The binder covers two surfaces of the energy transducer TonB from an unclassified Shewanella: a greasy helix at the start of the chain, and a mixed patch formed by a second helix with a nearby strand and loops. TonB proteins pass energy from the inner membrane to transporters in the outer membrane. The binder is a 92-residue minibinder, two long helices joined by a loop. Structures and binding effects alike were calculated here, not measured at the bench.

Target sequence: MKILLLFVVVLLATPQISEAKTRNVYGEVVVTDVEANSATHWQRERQEQPVYPIELARGGVQGCSIVSFDISAGGDTENVEVISSVPNKHLGKYTKKIVKKWNWQSVNDEVITSLEKRTFRIDYCLGGESAAATAAQCKAQVLLNCS
Starting binder sequence: SIDIDIITTIIAIIIKTILTKQITILRRRLRRLRRQLRETIKRMKENENLTKQEQNRYFQEIRRLDEQIRQVRQQIRQLQIALILTILIALW

In the starting model, Thr8, Ile11, Ala12 and Ile15 on the binder's first helix and Leu79, Ala82, Leu85 and Ile89 on its second lay against the target's first helix, between Lys2 and Ala13. Closer to the binder's loop, its Ile41, Met44, Phe59 and Ile62 gathered around target Ile54. Binder Lys45, Lys52 and Asp66 formed salt bridges with target Glu55, Glu28 and Arg58. Each variant below was compared with the template, meaning the best design up to that point, and replaced it only if predicted to bind better.

The first variant was Ile62Tyr + Trp92Glu. Binder Ile62, on the second helix, packed against target Ile54 and Arg58, and Trp92, at the C-terminal end, made a backbone hydrogen bond to Lys2. The predicted binding change was a decrease, so the template stayed. The model settled on no dependable pose, which left no new contacts to read. Tyrosine's extra bulk may have fitted poorly beside Ile54, but the two mutations were not separated.

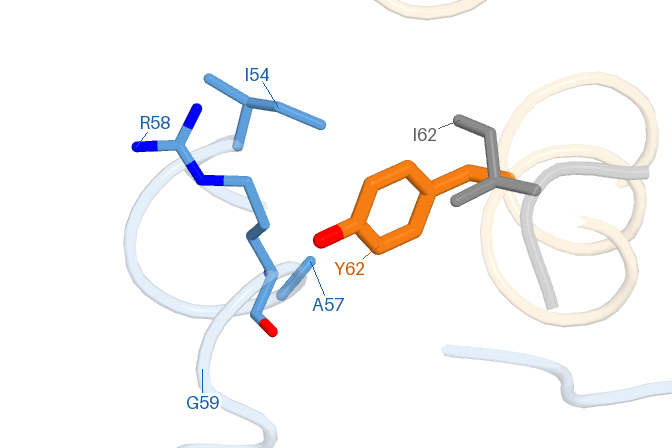
Ile62Tyr near target Ile54, Ala57, Arg58 and Gly59, with the old side chain gray, the new one orange and target residues blue. Only one of the repeated predictions is pictured each time, with dashes for its possible hydrogen bonds; the text follows the consensus of the predictions, so the two can differ.

Next came Ile41Ala + Gln60Tyr. Binder Ile41, on the first helix, packed on target Ile54; Gln60, on the second, lay against Asn24 and hydrogen-bonded to Tyr26. Introduced into this binder, the pair was predicted to impair binding to the target, and the template was kept. Again the pose could not be trusted. Alanine offers much less greasy surface than isoleucine, a plausible part of the loss, though the tyrosine may have contributed.

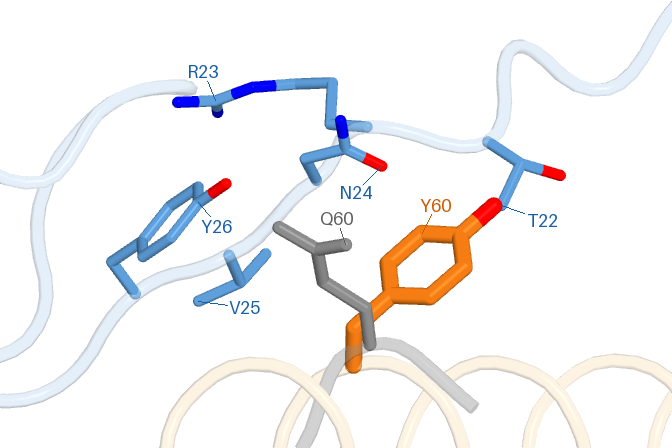
Gln60Tyr beside target Thr22, Arg23, Asn24, Val25 and Tyr26.

The Leu79Val + Thr86Gln variant changed two second-helix positions facing the target's first helix. Leu79 packed on target Ala13, while Thr86 sat at the fringe of Leu6 and Val9. On the target this was a probable wash, and the template did not change. Val79 made only marginal contact with Ala13, probably because its side chain is shorter, and Gln86 stayed at the fringe. Binder Leu85 also lost its packing on Val9, and Ile89 its packing on Lys2.

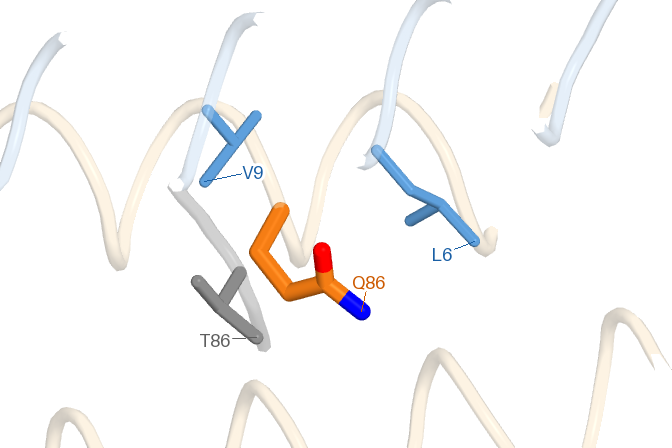
Thr86Gln and target residues Leu6 and Val9.

Ile89Met was tested alone. Binder Ile89, near the end of the second helix, packed on target Lys2, Leu5 and Leu6. For binding to the target, the mutation was predicted to be neutral, and it was not carried forward. Met89 kept Leu5 and Leu6 but let go of Lys2, to which binder Asp5 now formed a salt bridge. Ala82 gained Leu12, while Ala12 and Ile15 lost their packing on the target. One flexible, greasy side chain probably stood in well enough for another.

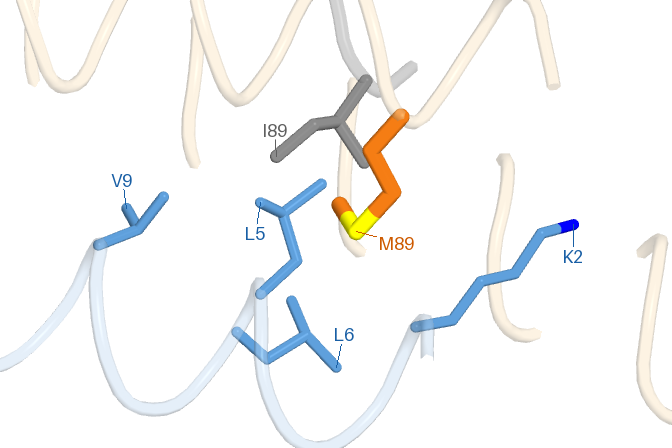
Ile89Met against target Lys2, Leu5, Leu6 and Val9.

The Ala12Ser + Gln60Ser variant was built from the same template. Binder Ala12 packed on target Leu6, and Gln60 touched Asn24 and Tyr26 as before. Toward the target, it was predicted to be the stronger binder, and it became the new template. Ser12 only grazed Leu6. Ser60 still packed on Asn24, and its side chain hydrogen-bonded to the backbone of Val25 instead of to Tyr26; binder Arg64 also packed on Thr22. The small hydroxyl at position 60 may have suited this loop, but the pair was not split.

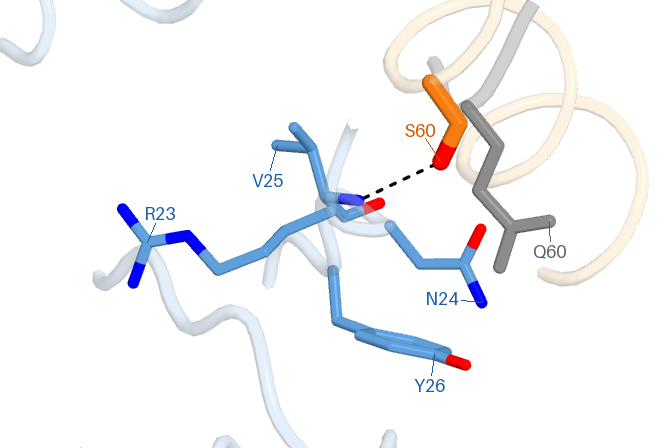
Gln60Ser at the target loop of Arg23, Asn24, Val25 and Tyr26.

Glu67Asn + Ala90Phe followed. Neither residue, both on the binder's second helix, had much to do with the target: Glu67 had no steady contact, and Ala90 came only marginally near Lys2. The predicted binding change was a decrease, and the template stayed. Asn67 still lacked a steady contact, Phe90 remained marginal at Lys2, and binder Lys52 even gained a hydrogen bond to Gln49. The contacts do not explain the loss.

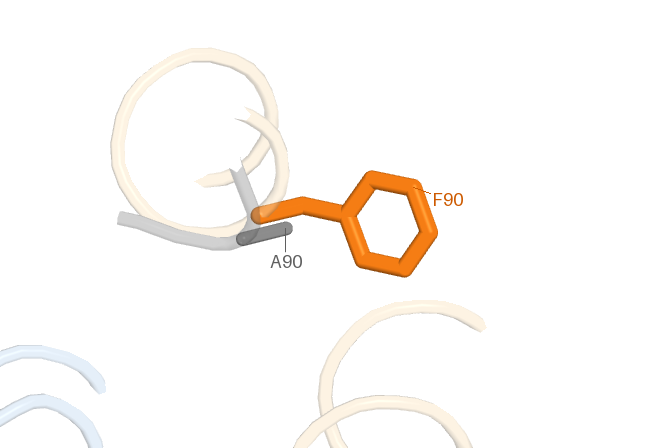
Ala90Phe on the binder, where no target residue was close enough to be drawn.

Leu19Phe + Phe59Trp enlarged one side chain on each helix. Leu19 made slight contact with target Ala13; Phe59 packed on Val25, Tyr52, Ile54 and Ala57. When introduced into this binder, the two were predicted to impair binding severely, and the template was retained. No reliable pose emerged. Tryptophan may have been too large for the space Phe59 filled, although Leu19Phe could also have been at fault.

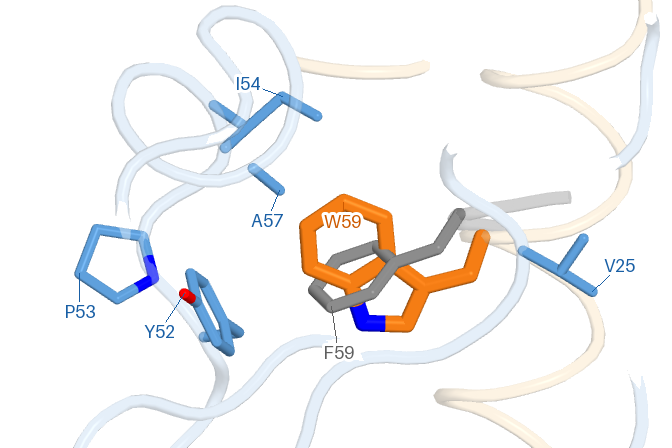
Phe59Trp among target Val25, Tyr52, Pro53, Ile54 and Ala57.

In Ile11Thr + Arg63Asn, binder Ile11 packed on target Leu6 and Arg63 on Val25. The variant was a probable wash on the target, so the template held. Thr11 still packed on Leu6. Asn63 kept Val25 and its side chain added a hydrogen bond to the backbone of Arg23. Nearby, Lys52 hydrogen-bonded to the backbone of Gly27, and Ser60 exchanged its bond to the Val25 backbone for one to Asn24. These gains brought no clear predicted benefit.

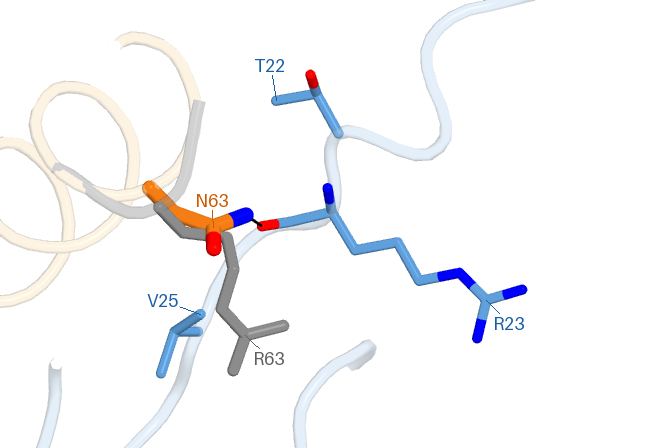
Arg63Asn next to target Thr22, Arg23 and Val25.

Asp66Ala + Leu91Val came next. Binder Asp66, on the second helix, formed a salt bridge with target Arg58, whereas Leu91 had no steady contact. For binding to the target, the pair was predicted to be strongly detrimental, and the template was unchanged. The pose was no longer dependable. Alanine has no charge to offer Arg58, which probably mattered, though Leu91Val was present too.

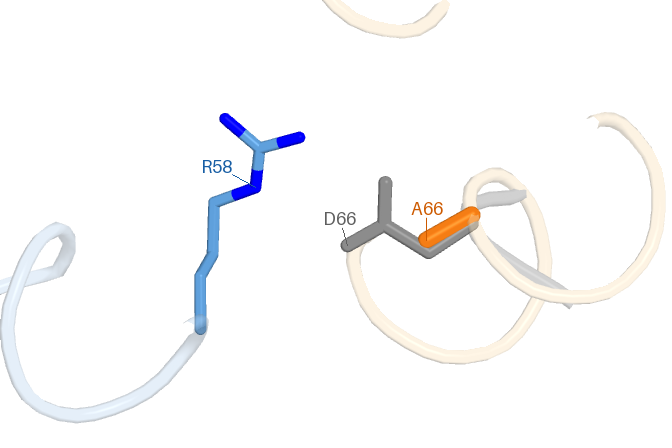
Asp66Ala and target Arg58, with the variant laid onto the earlier design's pose.

Asp66Glu then changed the same position alone, keeping the negative charge on a longer side chain opposite target Arg58. The variant was built from the template, and toward the target it was predicted to be by far the weaker binder; the template stayed. No trustworthy pose remained. Since the charge was preserved, the extra length was probably the problem.

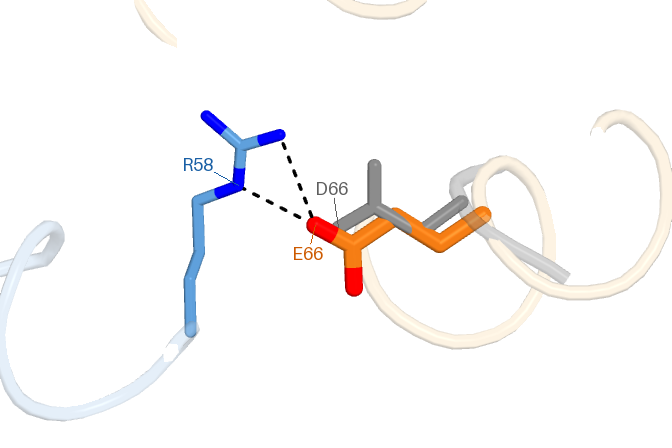
Asp66Glu facing target Arg58.

Ile41Val was also a single mutation. In the current template, binder Ile41 packed on target Arg58. The predicted binding change was a large decrease, and the mutation was dropped. The model gave no pose worth reading. Valine is only slightly smaller than isoleucine, so this spot seemed to need the full side chain, in keeping with the earlier variant that carried alanine here.

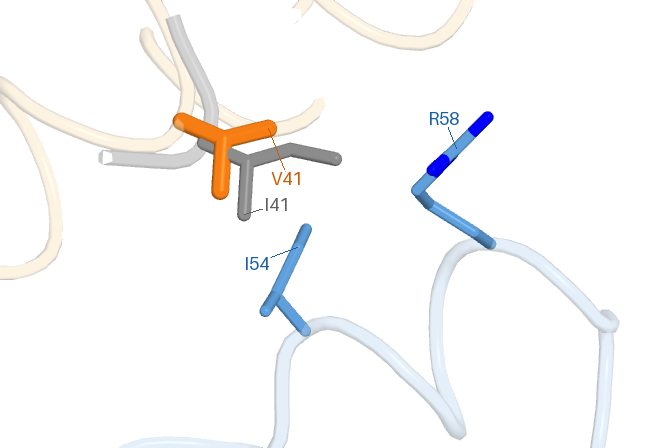
Ile41Val by target Ile54 and Arg58.

Leu85Lys placed a charged side chain on the second helix where binder Leu85 packed on target Val9. Introduced into this binder, it was predicted to impair binding, and the template was kept. Lys85 still packed on Val9, and Ser60 hydrogen-bonded to the backbone of Arg23, while Arg64 lost Thr22. A likely reason is the cost of holding a positive charge against a greasy helix.

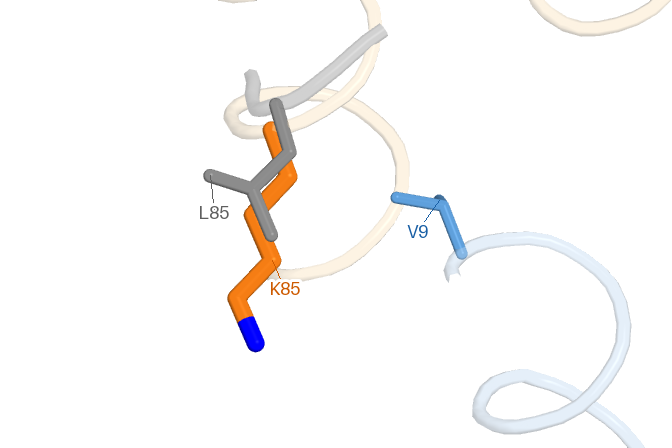
Leu85Lys over target Val9.

Phe59Leu returned to the position where tryptophan had been tried. Binder Phe59 packed on target Val25, Tyr52, Ile54 and Ala57. On the target, the mutation was a probable improvement, and it was carried into the template. Leu59 kept only Val25 and Ala57, and Ile62 lost Ile54, but Lys45 now packed on Ile54 and Asn49 hydrogen-bonded to Arg46. The smaller side chain may have let its neighbours settle closer.

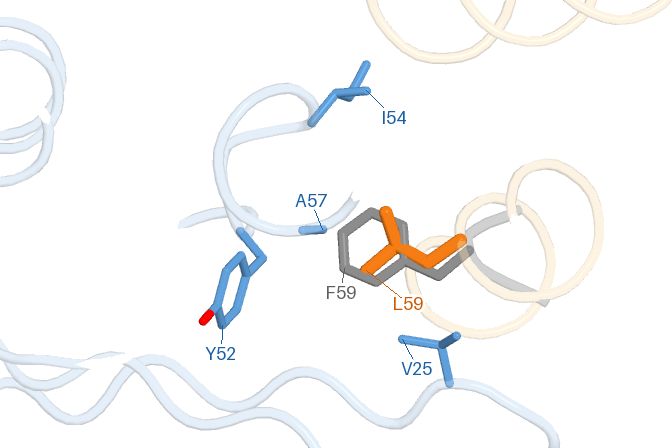
Phe59Leu with target Val25, Tyr52, Ile54 and Ala57.

Trp92Met altered the binder's last residue, which packed on target Met1, Lys2 and Leu5. For binding to the target, this was predicted to be beneficial, and Met92 joined the template. It packed on Leu5 and made a backbone hydrogen bond to Lys2. Methionine is slimmer than tryptophan yet still greasy, which may have suited this end of the target's helix.

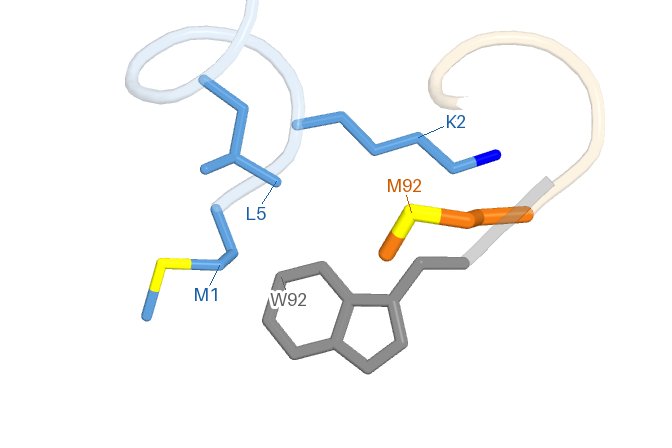
Trp92Met near target Met1, Lys2 and Leu5.

Ile62Lys was made alone on this template, in which binder Ile62 packed on target Arg58. Toward the target, the variant was predicted to be much the weaker binder, so Ile62 remained. The pose was lost. Lysine put a positive charge beside the positively charged Arg58, a probable source of repulsion.

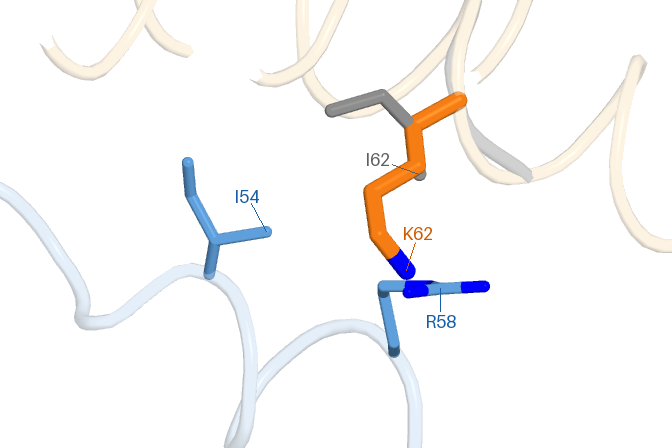
Ile62Lys by target Ile54 and Arg58, with the variant laid onto the earlier design's pose.

Ser12Phe + Ser60Lys revisited two positions already mutated. Binder Ser12 grazed target Leu6; Ser60 packed on Asn24 and hydrogen-bonded to the backbone of Val25. The predicted binding change was a large decrease, and both serines stayed. No pose could be relied on. Both new side chains were much bulkier, so crowding was plausible, but the variant could not say at which position.

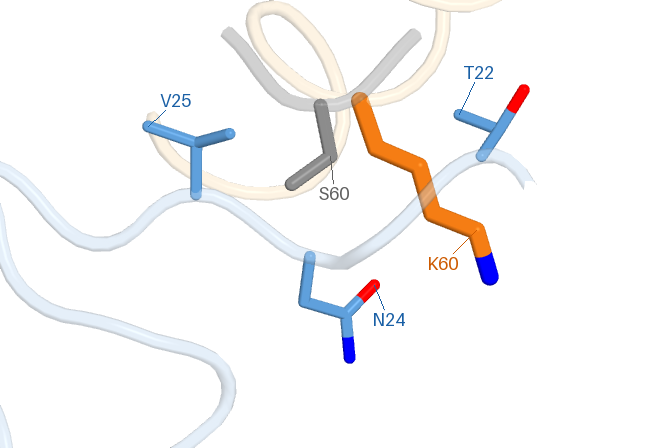
Ser60Lys at target Thr22, Asn24 and Val25.

Gln55Ile + Met92Asp paired a second-helix change with one at the C-terminal end. The side chain of binder Gln55 hydrogen-bonded to the backbone of target Gly27 and Tyr52; Met92 packed on Leu5 and bonded to Lys2 through its backbone. Together they were predicted to impair binding severely, and the template stood. Ile55 packed on Val51 without those hydrogen bonds, and Asp92 kept the Lys2 bond but not Leu5. Losing polar contacts at one site and greasy contact at the other probably both hurt.

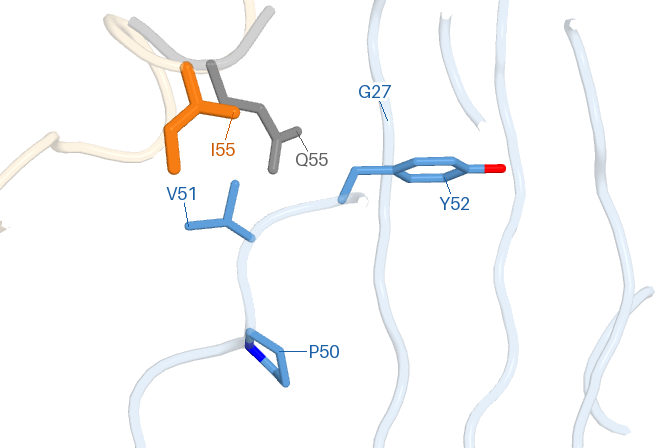
Gln55Ile beside target Gly27, Pro50, Val51 and Tyr52.

Met44Tyr + Arg63Ala changed one residue on each helix. Binder Met44 packed on target Ile54, and Arg63 on Thr22 and Val25. The pair was a probable improvement on the target and was carried forward. Tyr44 packed on Val51 and Ile54, and its side chain hydrogen-bonded to the backbone of Tyr52. Ala63 barely reached Val25. Elsewhere, Glu48 formed a salt bridge with Lys101, and Ile62 packed on Ile54 again. Tyrosine's mix of aromatic surface and hydroxyl probably helped, though Arg63Ala was not tested apart from it.

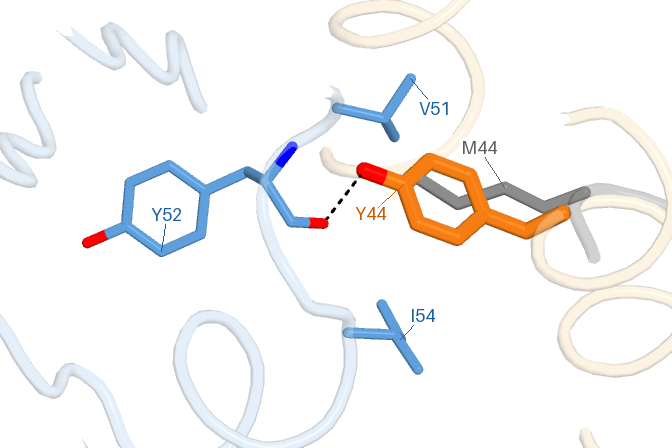
Met44Tyr against target Val51, Tyr52 and Ile54.

That variant was the best design overall, predicted to bind far better than the starting one. It carried Ala12Ser, Met44Tyr, Phe59Leu, Ser60 in place of Gln60, Arg63Ala and Trp92Met.

Final binder sequence: SIDIDIITTIISIIIKTILTKQITILRRRLRRLRRQLRETIKRYKENENLTKQEQNRYLSEIARLDEQIRQVRQQIRQLQIALILTILIALM

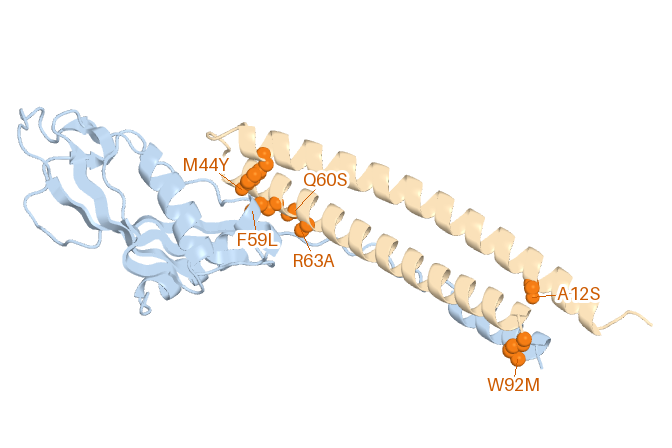
The whole final complex, target pale blue and binder pale orange, with side chains that differ from the start shown as orange spheres.

The predictions favored a binder that met this target in two ways. Along the target's first helix, they favored greasy side chains: Leu85 opposite Val9, where lysine was worse, Ile or Met at 89, and Met92 by Leu5. Position 11 tolerated threonine, at least alongside Arg63Asn.

Around target Ile54 and Arg58, the demands looked stricter. Ile41 and Ile62 were best left alone, since even valine at 41 and lysine at 62 were each predicted to be far worse. Asp66 needed both its charge and its short length to pair with Arg58. Position 59 favored leucine over phenylalanine, and tryptophan fared badly there in a paired variant. Tyr44 looked useful for reaching both Ile54 and the Tyr52 backbone, with the doubt that it arrived together with Ala63.

Beside the target's strand and loops, small or polar side chains did well: Ser60 near Val25, and Gln55 toward Gly27 and Tyr52, although both were judged only in paired variants. The changes to avoid were extra bulk in filled spaces, positive charge near Arg58 or on the greasy helix, and trimming of Ile41. Gained contacts alone were a poor guide, as several variants added some without any predicted benefit.